# Substitutions in a minibinder against an HPF/RaiA family protein

The target is an HPF/RaiA family ribosome-associated protein from a Flavobacteriales bacterium.

Target sequence: MHIQINTDKNIEGTEELAAHVRSVVEKSLEHFAERLTRVEVHLSDENADKSGTHDHTCTMEARPNGMEPFAATHKAANVHLAVDGAAQRLANKLRTRFGRLDDRLGAARLPFEDEKA

Starting binder sequence: NSRREYRMIDRLLRRNHAAHMQFLELLIAYQDANDAEYATDDEEERKRFRAEKRAAKKEGKEIFRAN

A model of the two together, with the target as the first chain:
Amino acid sequence: MHIQINTDKNIEGTEELAAHVRSVVEKSLEHFAERLTRVEVHLSDENADKSGTHDHTCTMEARPNGMEPFAATHKAANVHLAVDGAAQRLANKLRTRFGRLDDRLGAARLPFEDEKA
Amino acid sequence: NSRREYRMIDRLLRRNHAAHMQFLELLIAYQDANDAEYATDDEEERKRFRAEKRAAKKEGKEIFRAN
């Protein structure tokens, strides 16, 4: 599982931040790691100049082998909380989807396809 | 075939980061509405979530055609 991390100009992209993000993603998705080719992490600070309790956004895209991508986003007061929340949401989606697909031996579907049987 | 079409969409969106992020937002909206549709027992809520899924799917396809 390859982890790619992208930060916007409002977030300092240090090696310490990158190492933390990789650690969180690896831990949160450890049970799915052999089924994923890549996870892309996008970090942004949308409201640095505004008053608000949720100023940081983390969006993660997981790319399973031979399947449609899964994505999750989380907004929080700091970058560490945003990363933790997004990773947890992504893990929950993967758990649900891999459970369904293990019951059905089907081909990958286009994004936005219905999952009706 | 569905896998070939997905790979084509992915390659096109890689050339335009703004379009890629916009597509991910709509994909998340679709997936969240789909999960909510299957989690609720209220038929009016299911109908609303189905409408949200259709809107996200339509808008996501428009991004692909525009790029």
């Amino acid at each position: 599982m390859h982890i790619q991390i992208n930060t916007d100009k409002n977030i300092e992209g240090t090696e310490e931040l990158a190492a933390h993000v990789r650690s969180v993603v690896e831990k949160s998705l450890e049970h799915f790691a052999e089924r994923l080719t890549r996870v892309e992490v996008h970090l942004s600070d949308e409201n640095a100049d505004k008053s608000g309790t949720h100023d940081h956004t983390c969006t993660m895209e997981a790319r399973p082998n031979g399947m449609e991508p899964f994505a999750a986003t989380h907004k929080a007061a700091n970058v560490h909380l945003a990363v933790d929340g997004a990773a947890q949401r992504l893990a929950n989606k993967l758990r649900t989807r891999f459970g369904r697909l293990d019951d059905r031996l089907g081909a990958a579907r286009l994004p936005f396809e219905d999952e009706k049987a | 075939n569905s896998r070939r079409e997905y790979r084509m969409i992915d390659r096109l969106l890689r050339r335009n980061h703004a379009a890629h992020m916009q597509f991910l937002e709509l994909l998340i909206a679709y997936q969240d509405a789909n999960d909510a549709e299957y989690a609720t027992d209220d038929e009016e809520e299911r109908k609303r979530f189905r409408a949200e899924k259709r809107a996200a799917k339509k808008e996501g396809k428009e991004i692909f055609r525009a790029n």

All structures and effects on binding described here are computed, and none has been checked by experiment.

## Round 1

Predicted affinity after the binder substitutions L27→Q + Y30→M is reduced. L27 rests against target P69, while Y30 has no stable partner, and the variant cannot be placed reliably. A polar glutamine may suit the proline ring poorly, though neither substitution is isolated. The starting sequence remains the working design.

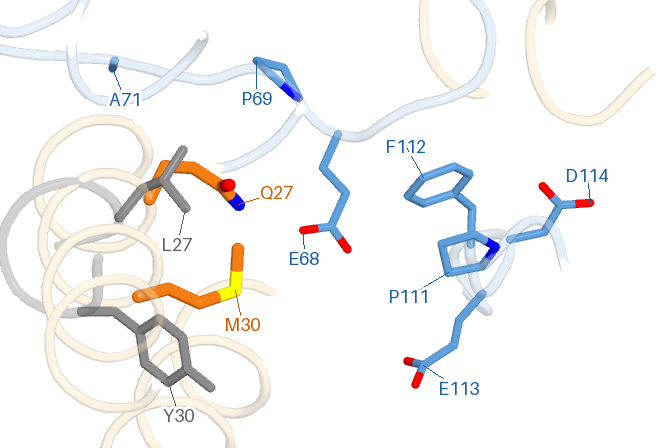
L27→Q + Y30→M near target P69 and A71, with old side chains gray, new ones orange and target residues blue. Here and below, any dashes link polar atoms that lie close in one sampled model; the discussion ignores those that don't recur across predictions.

## Round 2

The R14→M + D35→G change decreases the binder's predicted affinity and is dropped. It removes the charges behind two salt bridges, R14 to target E40 and D35 to target R100, and no convincing binding mode remains. Glycine may also loosen the binder's second helix.

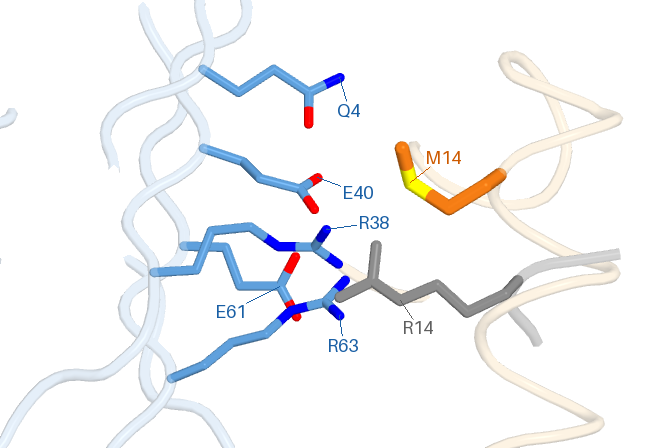
R14→M near target R38, E40 and R63.

## Round 3

If tested, Q31→N + R50→K should come out level with the working design, which stays. Asparagine is shorter but still an amide, and it keeps the hydrogen bonds to the backbone of target P69 and A71, along with the contact with F70. Binder position 50 makes no lasting contact either way.

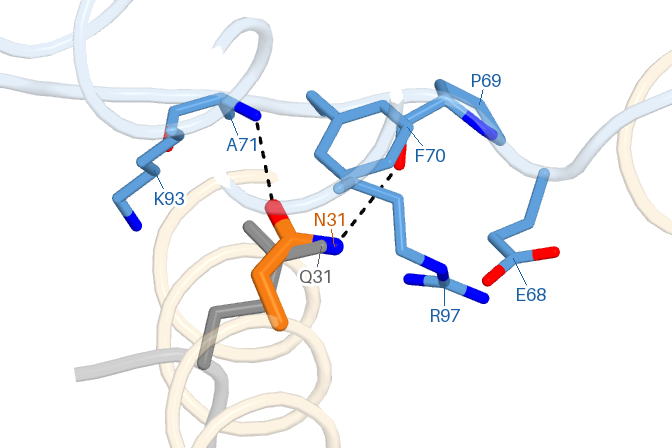
Q31→N beside target P69, F70 and A71.

## Round 4

With R14→G + Y30→L, predicted affinity is maintained, and neither is adopted. The binder shifts, and position 30 still lacks a partner. R14 pairs with target E40 but also sits near the positive R38 and R63, so losing it may remove attraction and repulsion together. This makes D35→G the likelier cause of the loss in round 2.

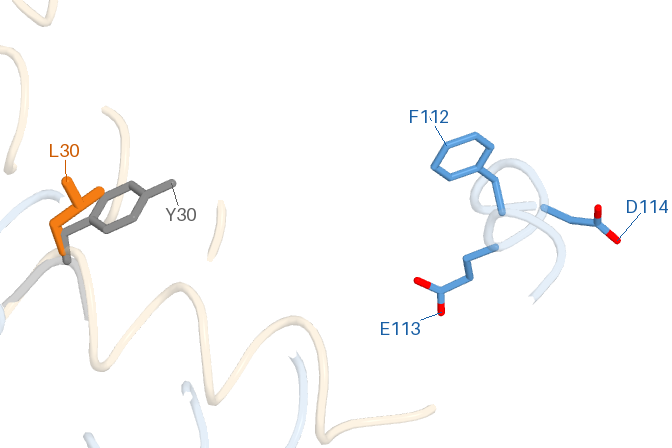
Y30→L with target F112, E113 and D114.

## Round 5

Modelled binding by the R3→E + Y6→V variant resembles that of the working design, which is retained. Position 3 loses a faint contact with target G66, and V6 only grazes target R63, whereas tyrosine lies against P69. The binder shifts, easing like-charge encounters at its D10 and R14, which may offset the lost packing.

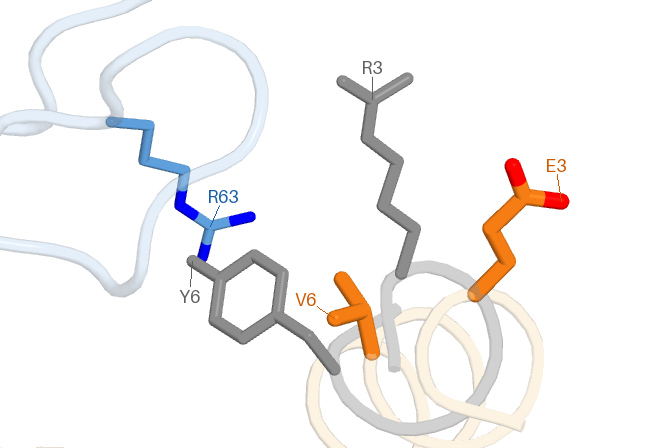
R3→E + Y6→V with target R63, the old binder overlaid on the new pose.

## Round 6

Expected affinity after R3→E + Q31→N is essentially unchanged, so neither is kept. N31 again preserves the backbone hydrogen bonds. As in round 3, binder L27 gains contact with target A71 while binder M21 loses target T59, suggesting that the shorter amide causes this trade.

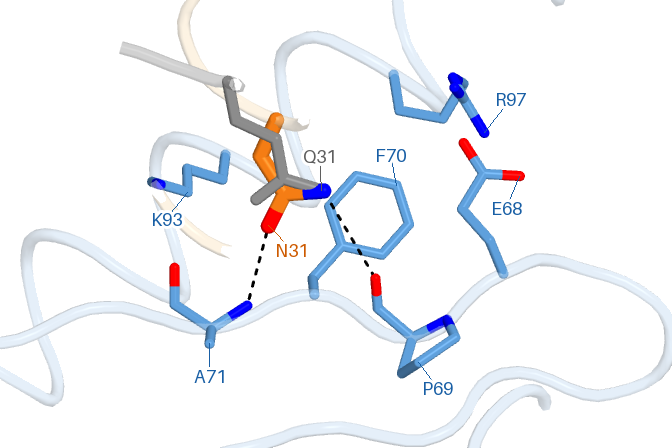
Q31→N next to target P69, F70 and A71.

## Round 7

The R14→K + Q31→H change lowers computed affinity and is set aside. The variant has no dependable placement. Since position 14 tolerates even glycine, suspicion falls on H31, whose rigid ring may not reproduce the amide's bonds to the backbone of target P69 and A71.

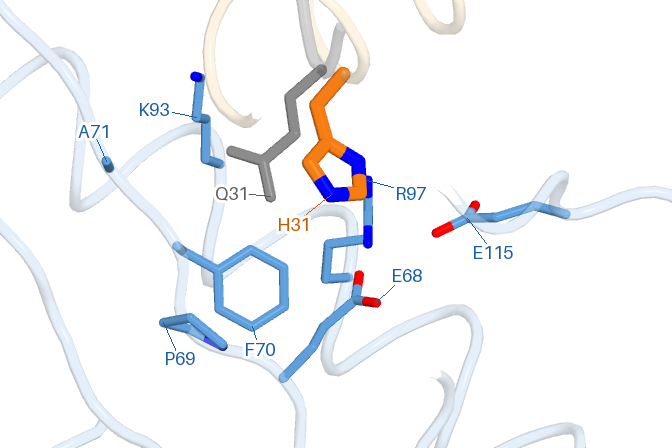
Q31→H overlaid on the earlier pose, near target P69, F70 and A71.

## Round 8

In a test, A56→R + G60→E should come out far ahead of the working design. Neither position holds a steady target contact before or after, so direct contacts do not explain the gain. Replacing glycine may stabilize the third helix, though the two effects cannot be separated.

The binder also settles differently. Its Y6 gains contact with target R63 and a hydrogen bond to the backbone of target M67, its H20 meets target H42, and like-charge encounters at its D10 and R14 disappear. Both substitutions enter the working design.

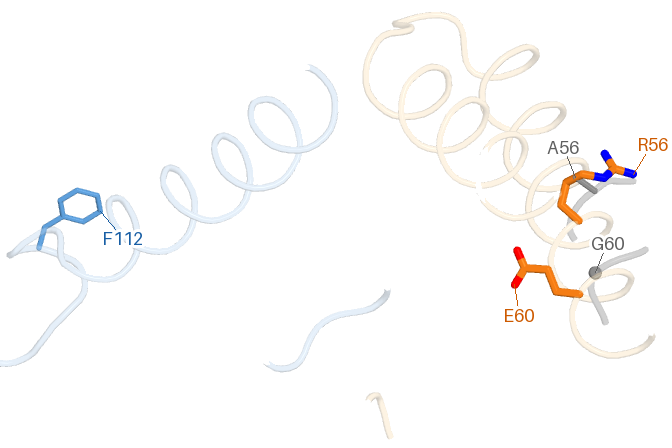
A56→R + G60→E with target F112.

## Round 9

With L24→A + N34→D, predicted affinity worsens, and the pair is discarded. L24 fits against target T59 and E61, which alanine hardly reaches. D34 gains salt bridges to target R97 and R100, but binder Y6 loses its backbone hydrogen bond and binder L27 loses target A71. The added charge pairs apparently cannot make up for the poorer fit.

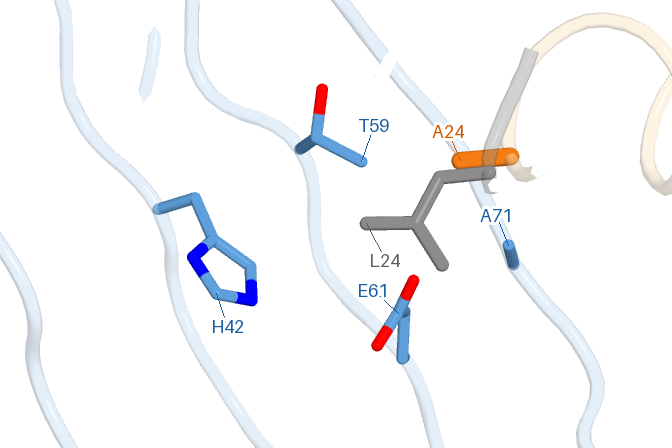
L24→A facing target T59, E61 and A71.

## Round 10

Computed binding by the Y6→R + I28→V variant trails far behind that of the working design, which stands. R6 merely brushes target M67 and E68, giving up tyrosine's packing and hydrogen bond. The smaller V28 keeps target A71 and A72 but loses T73. Either loss could contribute.

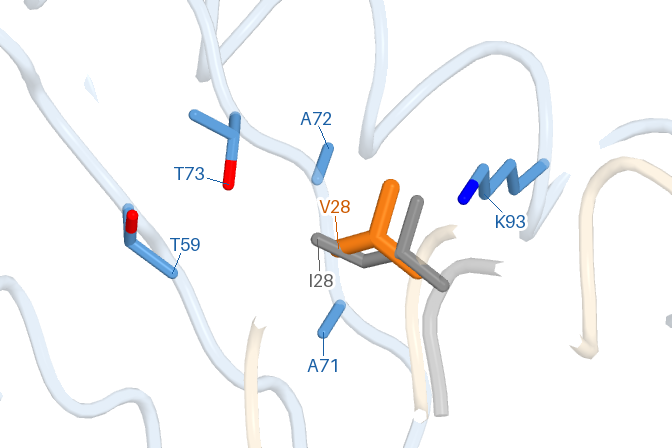
I28→V beside target A71, A72 and T73.

## Round 11

Predicted affinity after L27→F + Q31→N is sharply reduced, and neither is kept. In the working design, L27 touches target P69 and A71, and Q31 touches target F70; the variant's position is uncertain. N31 is tolerated in the starting design, so the bulkier phenylalanine is the likelier problem.

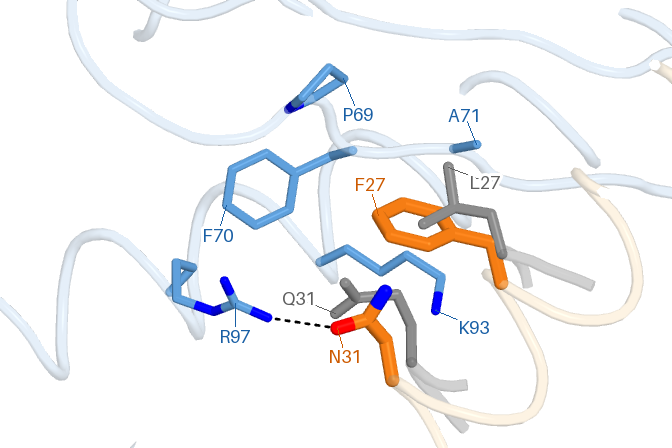
L27→F + Q31→N near target P69, F70 and A71.

## Round 12

The H20→F + I28→L change greatly decreases modelled affinity and is rejected. No reliable complex emerges. Phenylalanine removes the polar ring atoms beside target H42, while leucine moves the branch point of a side chain fitted to target A71, A72 and T73. Either chemistry or shape could be responsible.

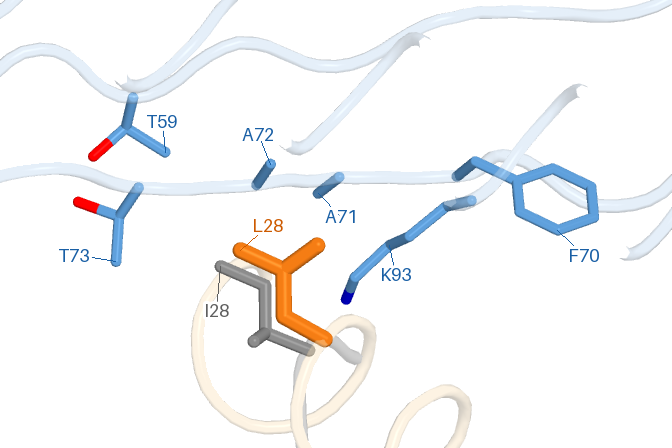
I28→L overlaid on the earlier pose, beside target A71, A72 and T73.

## Round 13

If tested, E5→K + H20→Y should finish far ahead of the working design. K5 replaces a like-charge encounter with target E68 by a salt bridge. Y20 keeps the ring contact with target H42 and adds hydrogen bonds to H42 and E61. Both plausibly help, in unknown proportions, and both join the working design.

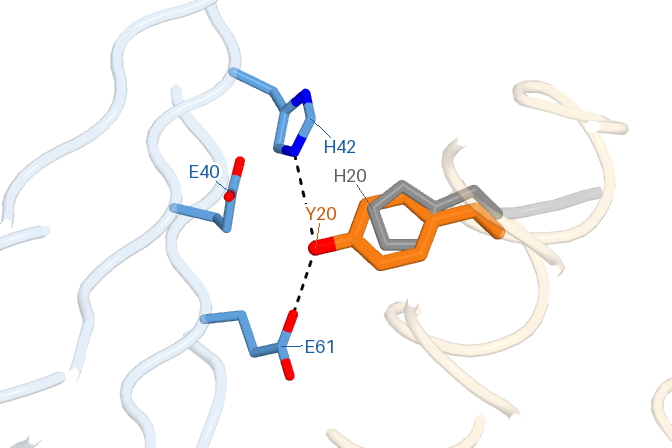
H20→Y with target E40, H42 and E61.

## Round 14

With Q31→V + K57→H, expected affinity worsens greatly, so the working design stays. The variant cannot be positioned with confidence. Valine has no amide to bond to the backbone of target P69 and A71, and mostly neutral histidine is probably a poor replacement in K57's salt bridge to target E68.

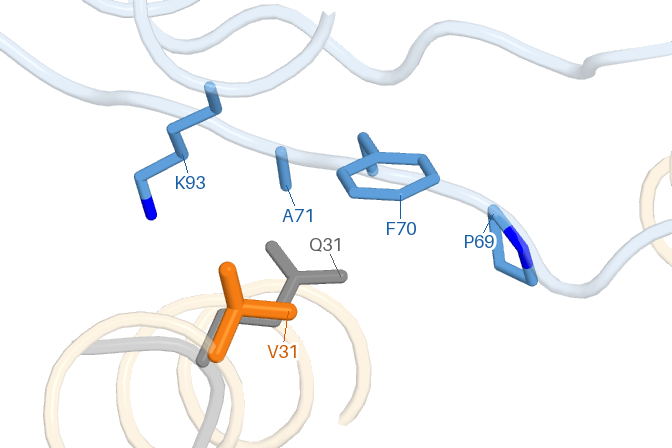
Q31→V overlaid on the earlier pose, near target P69, F70 and A71.

## Round 15

Predicted binding by the Y6→V + L24→R variant falls far short of the working design's, and it is dropped. Its binding mode is unresolved. Valine lacks the ring and hydroxyl that engage target R63, P69 and M67. Arginine might pair with target E61, but may be too long for leucine's place. Y6→V is tolerated in round 5, but that precedes Y6's added contacts, so both remain suspects.

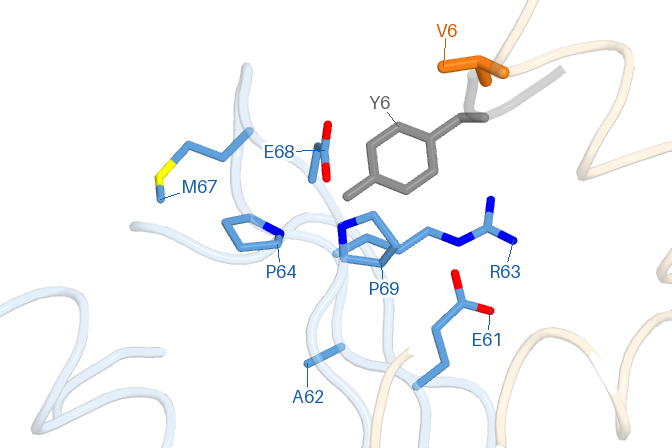
Y6→V overlaid on the earlier pose, near target R63, M67 and P69.

## Round 16

Computed affinity after Y6→F + Y20→W is greatly reduced, so both tyrosines stay. The new rings preserve the packing, F6 against target R63 and P69, and W20 against target H42. However, the hydrogen bonds to target M67, H42 and E61 vanish. At least one hydroxyl probably matters, although tryptophan's bulk may also count.

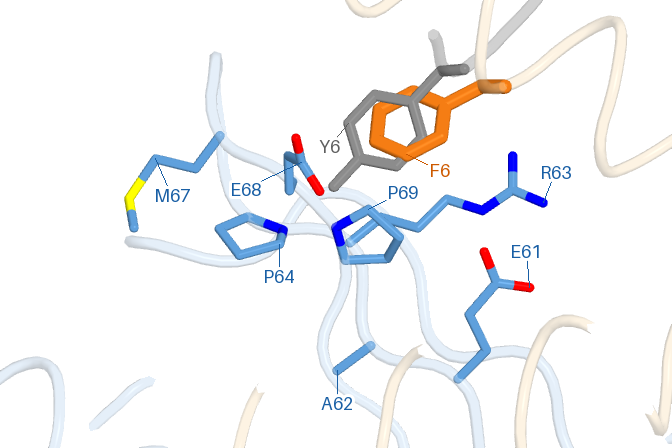
Y6→F beside target R63, M67 and P69.

## Round 17

The Y20→S + Y38→Q change steeply decreases predicted affinity and is not adopted. The variant has no trustworthy placement. Serine keeps a hydroxyl but probably cannot reach target H42 and E61, and Q38 removes the ring lying against target R100.

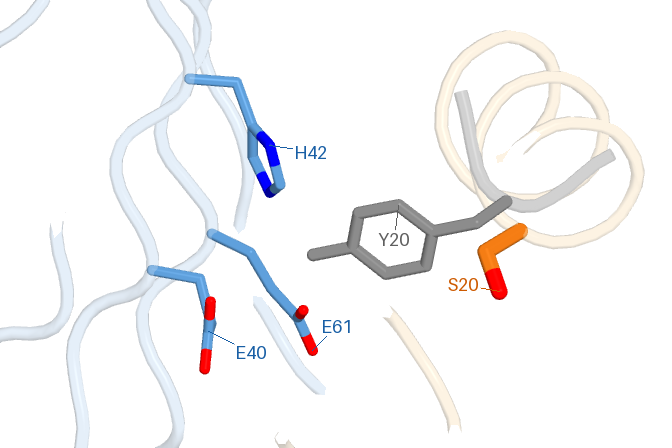
Y20→S overlaid on the earlier pose, near target H42 and E61.

## The resulting design

The best design carries E5→K + H20→Y + A56→R + G60→E and is predicted to bind far better than the start, with a confidently modelled interface.

Final sequence: NSRRKYRMIDRLLRRNHAAYMQFLELLIAYQDANDAEYATDDEEERKRFRAEKRARKKEEKEIFRAN

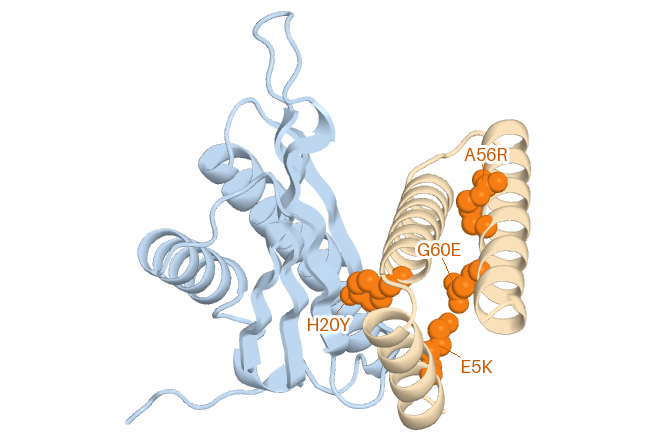
The whole final complex, with the target pale blue, the binder pale orange and side chains that differ from the start as orange spheres.

## What this target wants

The predictions favor a hydrophobic face on the binder's second helix: M21 and L24 over target H42, T59 and E61, and L27 and I28 along target P69 to T73. Specific hydrogen bonds accompany it, from an amide at binder position 31 to the target backbone, from Y6 to the backbone of target M67, and from Y20 to target H42 and E61.

They also favor complementary charges: binder K5 and K57 by target E68, D10 by target R38 and R63, D32 by target K93, and D35 by target R100. In the binder's third helix, R56 and E60 are favored together, perhaps for stability.

Because the substitutions come in pairs, the warnings are inferences. The predictions argue against shrinking or reshaping the binder's L24, L27 and I28, losing the amide at 31 or the aspartate at 35, and replacing Y6 and Y20 with residues that offer only a ring or only a hydroxyl.